A binder for the chemotaxis protein CheW from Cyanophyceae faces a mixed chemical problem at this site. The surface is mostly β-strand, offering backbone groups that need hydrogen-bond partners, while its side chains set greasy leucines and valines among threonines and charged residues. The structures described here were predicted, and every verdict on binding came from computation on those models rather than from measurement.

Target sequence: MPDTMANVVPDVVRDRVRDPLHAAGEGSTPVLFLLFAVGDAYYAIESASVVEVIPRVSLRAVRNFPTYVSGLFNYRSTIVPVIDLCQFIEQRPSGSNLSTRIIMVSHRGPDGSGRIFGLLAERVTDTLMKAPASFSDSALQANSKPYLGGVALDERGLIQVIHLDVLLRHASAGVPSETLSLATP

Starting binder, 67 residues: MPSRIPVRIVYRSGRVIEVEADANRIRLDDSGYVEVEPADDATSHAFTRDAIIRFEGNSIHIRVNED

In the starting model, two binder strands paired with the target through backbone hydrogen bonds. In the third strand, I26 and L28 bonded to target T127 and T125. In the sixth, I53 and F55 bonded to target V53 and V51. This design served as the current lead until a variant outranked it.

The first variant combined R49P and F55W. Binder R49 had rested on target L98 from a loop, and F55 had nestled among target L32, S47, V50 and T127. Predicted affinity decreased sharply. Tryptophan reached more target residues, but the backbone bonds at binder positions 55 and 28 both disappeared. The bulky ring may have pried the strands apart, although the proline's share could not be separated.

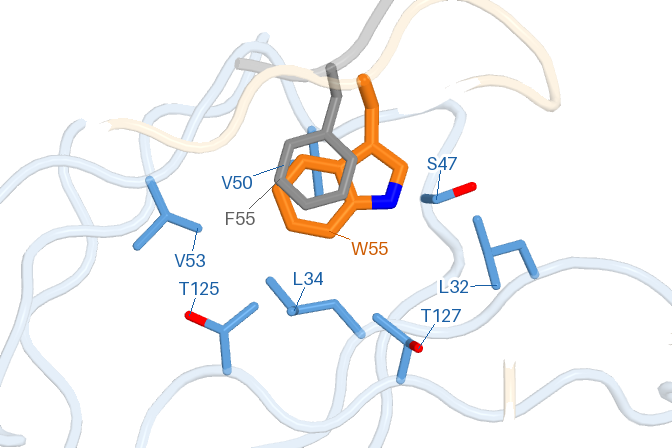
F55W near target L32, L34, S47, V50 and V53, with the old side chain gray, the new one orange and the target blue. In every panel, a dashed line is a polar contact in that particular model; the description keeps to bonds found in a majority of the models.

Next, R49P was paired with L28F, replacing a leucine that lay against target R101, V124 and T125. The pair was computed to be favorable and became the current lead. F28 kept its backbone bond to target T125 and extended to target L34, V53 and D126, while P49 only grazed the target. An aromatic ring covering more hydrophobic surface is a plausible explanation, but neither swap was tested alone.

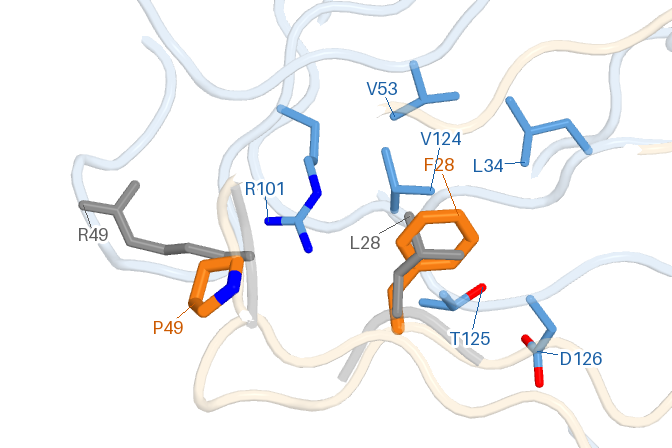
L28F and R49P near target L34, V53, R101, V124 and T125, with the old binder overlaid on the new pose.

F55Y added a hydroxyl to the ring lying between target L32 and V50. This swap was predicted to be harmful. Tyrosine lost touch with target L32 and T127, and the backbone bonds to target V51 and T125 vanished. The hydroxyl probably fitted poorly in such greasy surroundings, displacing the ring.

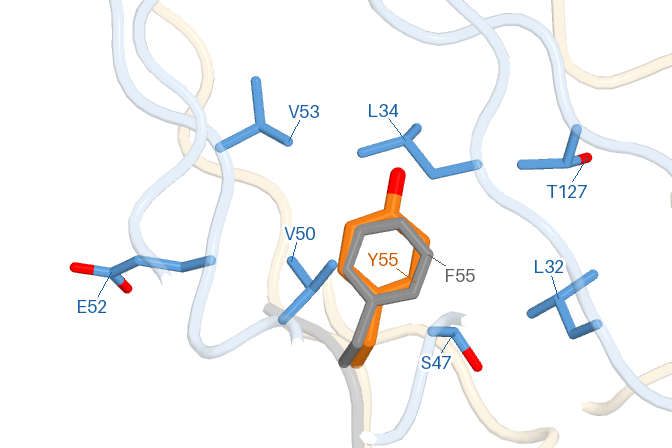
F55Y among target L32, L34, S47, V50 and V53.

Another variant combined F55H, at the same spot, with D40H in a loop that had no steady target contact. There was a large decrease in predicted affinity. H55 kept the bond to target V51 and added one to target S47, yet left target L32 and T127. With H40 also out of contact, the likelier cause was that a smaller, polar ring could not replace phenylalanine's hydrophobic packing.

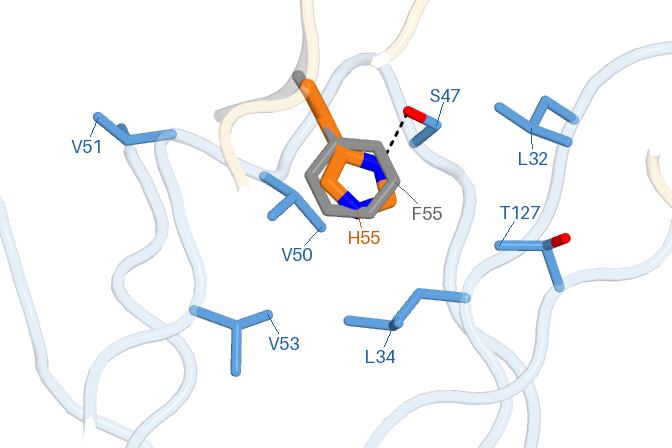
F55H with target L32, L34, S47, V50 and V51.

R27L and G32A came together. Binder R27 had leaned on target D126, and the backbone of G32 had hydrogen-bonded to target R101. The combination was computed to be unfavorable. L27 merely brushed the target, and A32 lost its bond. Leucine is a poor partner for aspartate, and alanine restricts backbone shapes open to glycine, so either could have been responsible.

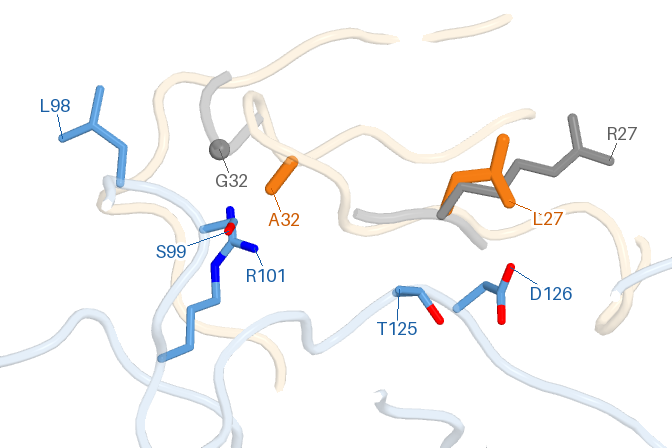
R27L and G32A near target R101, T125 and D126.

I60F enlarged a seventh-strand residue that sat against target L32. Predicted affinity fell. The phenylalanine hardly met that leucine, suggesting that a flat, rigid ring could not settle where the branched isoleucine had.

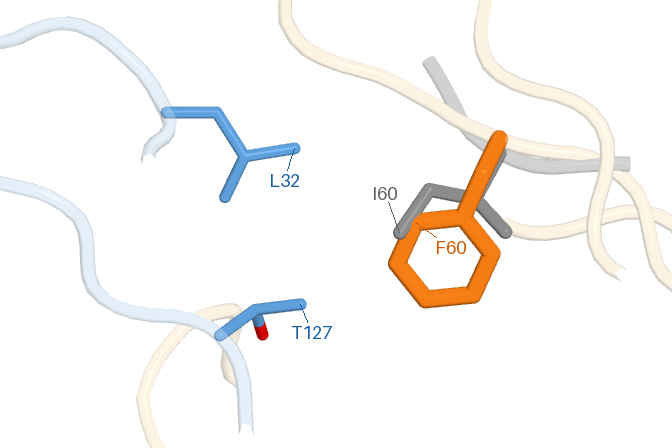
I60F beside target L32 and T127.

Binder I26 engaged target T127 through both backbone and side chain, and the next swap was I26T. It was predicted to be very harmful. Threonine made only glancing contact, the backbone bond was lost, and binder A23 and F28 slipped off target M129 and L34. Both amino acids favor strands, so the loss of nonpolar bulk probably loosened the pairing.

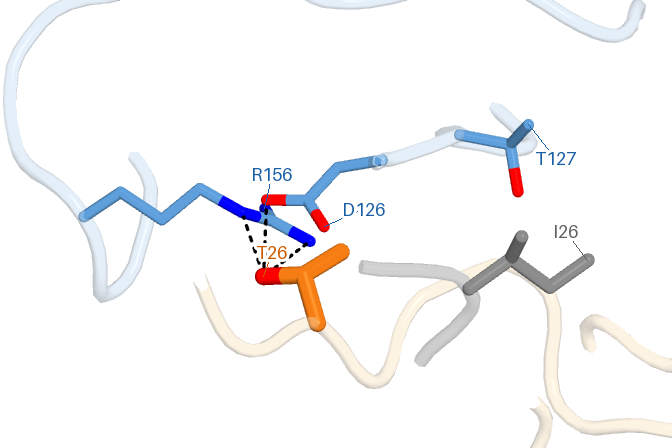
I26T near target D126 and T127, with the old binder overlaid on the new pose.

F28M replaced the ring touching target L34, V53 and V124 with a flexible chain. The change was computed to be unfavorable. Methionine shifted toward target S99 and R101, and its backbone bonded to target D126 instead of T125. Hydrophobicity alone was apparently insufficient here, and the ring's shape seemed to count.

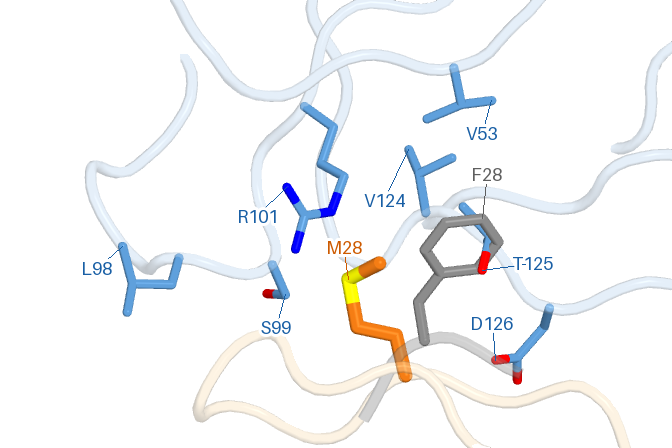
F28M with target V53, S99, R101, T125 and D126.

R54N removed an arginine that lay along target E52 and formed a salt bridge with it, despite the like charge of target R76 nearby. Predicted affinity dropped steeply. Asparagine hydrogen-bonded to the backbone of target V51 but abandoned the glutamate, and a new salt bridge from binder R63 to that glutamate did not compensate. The short, neutral side chain likely lacked both the reach and the charge for this position.

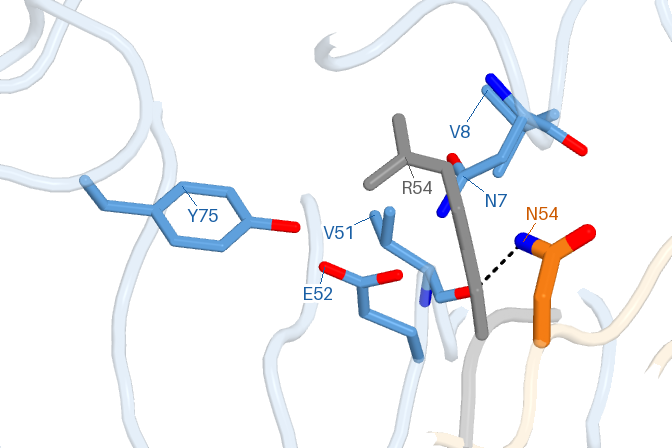
R54N near target V51, E52 and Y75.

E20Y and D50V each removed a negative charge, from a second-strand position with no steady target contact and a loop position that skimmed target P55. Together they were predicted to be harmful. Neither new residue held a contact, and binder R27 even gained a salt bridge to target D126, so the contacts did not explain the result.

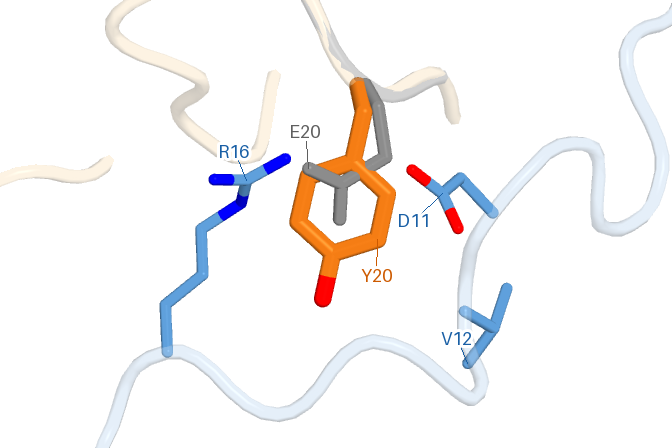
E20Y with target D11, V12 and R16, the old binder overlaid on the new pose.

The following variant joined F28L, restoring leucine at the position touching target L34 and V53, with R54P, replacing the partner of target E52. This was computed to be strongly unfavorable. L28 moved toward target S99 and R123, losing its bond to target T125, and P54 scarcely reached the glutamate. Proline has no charge or backbone NH and tends to disrupt strands, but both swaps may have contributed.

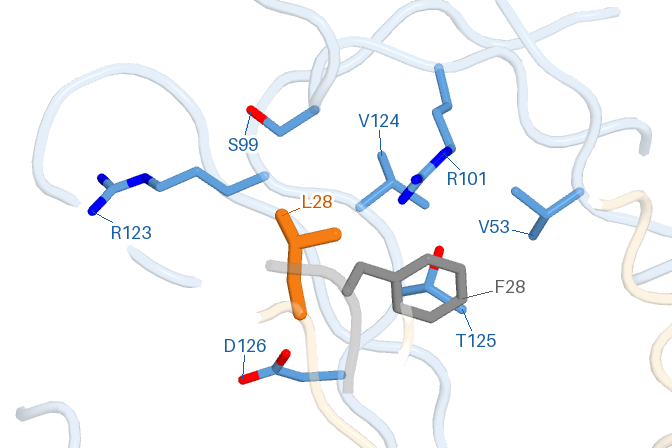
F28L near target V53, S99, R123, V124 and T125.

A42S added a hydroxyl to a binder loop that made no lasting contact with CheW. It was predicted to be harmless, and the current lead stayed. Serine likewise stood clear of the target, which probably explains the indifference, although binder N24 and I26 each lost a contact.

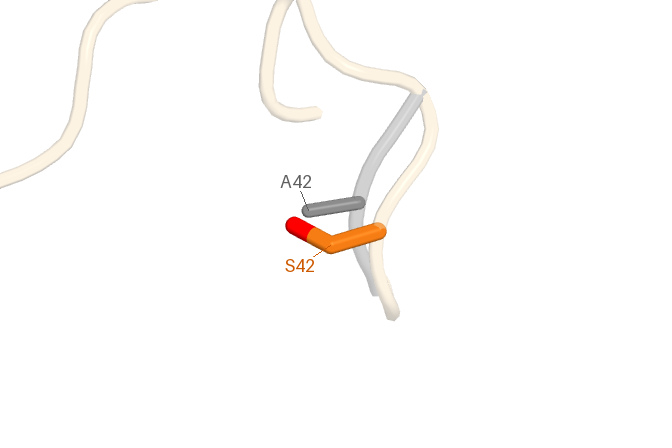
A42S, with no target residue close enough to be drawn.

F55Y was then combined with E20M, altering the ring beside target L32 and a residue outside the interface. Predicted affinity decreased. M20 found no partner, while Y55 again gave up target L32, T127 and the bond to target V51. The resemblance to F55Y alone pointed to the tyrosine.

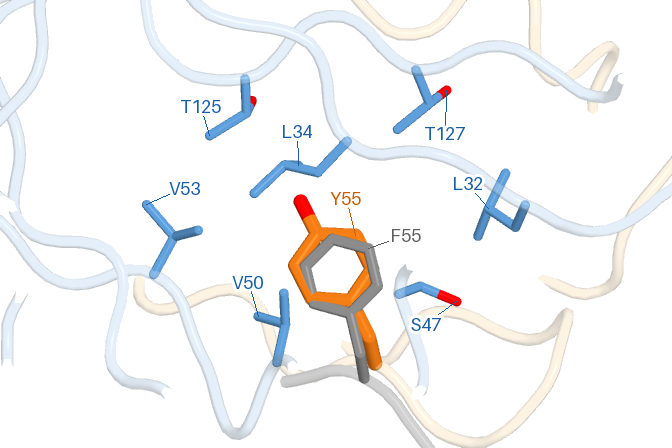
F55Y with target L32, L34, V50, V53 and T127.

R8A trimmed a first-strand arginine with no steady hold on the target. Predicted affinity was essentially unchanged. Alanine made no contact either, so the charge seemed dispensable.

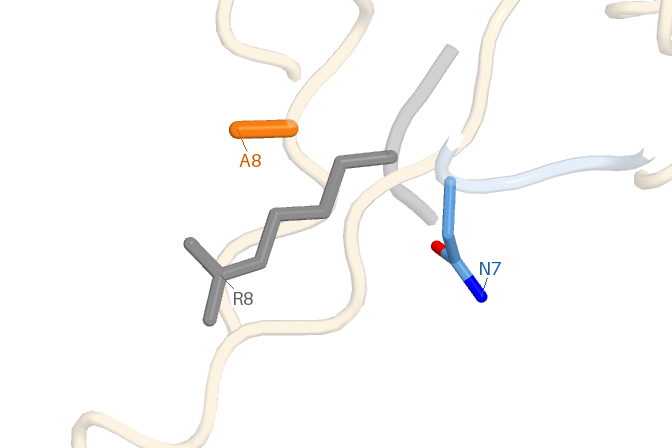
R8A near target N7.

V19R put a charge on the second strand, where valine had not engaged CheW. The swap was computed to be neutral. Arginine also stayed unengaged, presumably lying too far from the site to matter.

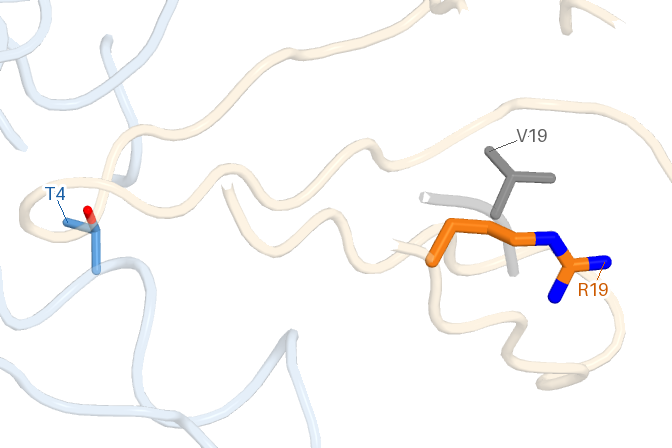
V19R near target T4.

E20D and R54K each preserved a charge, the former outside the interface and the latter against target E52. The pair was predicted to be harmless, though no improvement. D20 remained free, and K54 still lay against the glutamate, without the salt bridge. Set beside asparagine and proline, this suggested that a long, positive side chain mattered more than that particular bond.

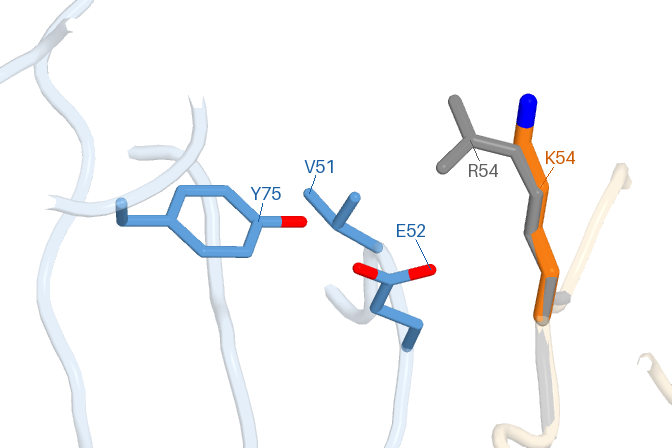
R54K beside target V51, E52 and Y75.

I53L moved a side-chain branch on a residue whose backbone bonded to target V53. Predicted affinity increased, and this variant became the current lead. Leucine kept the same bond, while binder F55 gained contact with target V53 and F28 lost target L34 and D126. A subtle repacking may have helped, but the contacts offered no clear explanation.

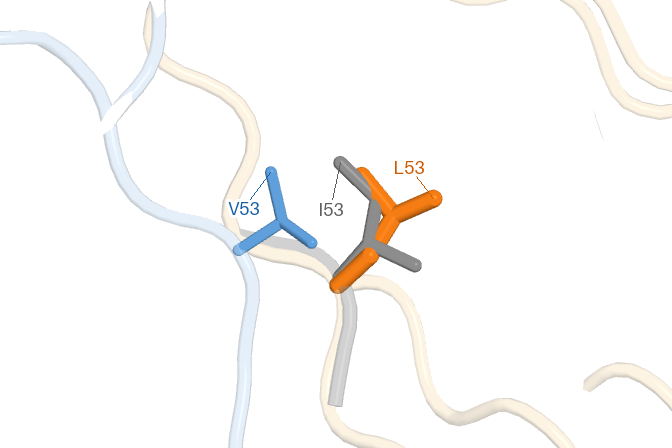
I53L beside target V53.

I52S put a small polar residue in place of an isoleucine resting on target E52 and I54. It was computed to be unfavorable. Serine still touched both and hydrogen-bonded to the glutamate, but binder I5, R54 and G57 each lost a contact. The new bond apparently could not make up for the nonpolar bulk that had steadied this strand.

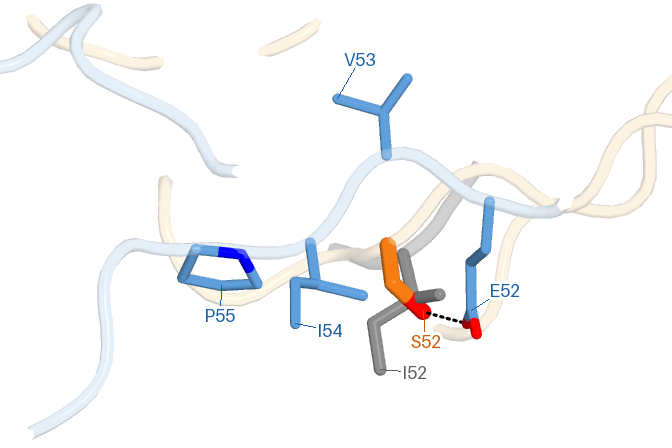
I52S with target E52, V53, I54 and P55.

The best design overall therefore carried L28F, R49P and I53L. Its predicted binding was far better than that of the start, and its interface was modelled with confidence.

Final binder: MPSRIPVRIVYRSGRVIEVEADANRIRFDDSGYVEVEPADDATSHAFTPDAILRFEGNSIHIRVNED

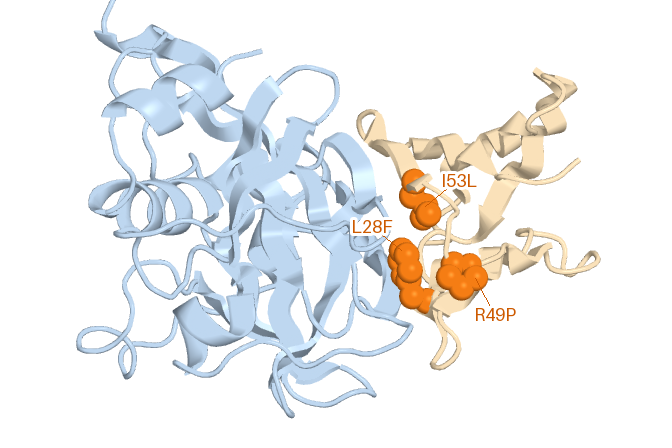
The final complex, with the target pale blue, the binder pale orange and the side chains that differ from the start as orange spheres.

For this site, the predictions favor preserving both strand pairings: binder positions 26 and 28 with target T127 and T125, and positions 53 and 55 with target V53 and V51. They favor phenylalanine at binder 55, against target L32 and V50, and at 28, against target V53 and V124. The preferred binder residues elsewhere are isoleucine at 26, 52 and 60, leucine at 53, and arginine or lysine at 54, facing target E52. Binder R27, G32 and P49 are reasonable to keep, though none was tested alone, while positions 8, 19 and 42 tolerated the swaps tried. The models argue against larger or more polar rings at 55, methionine at 28, an aromatic at 60, small polar residues at 26 or 52, and a short neutral residue at 54. An extra hydrogen bond is not expected to repay lost hydrophobic packing or disturbed strand pairing.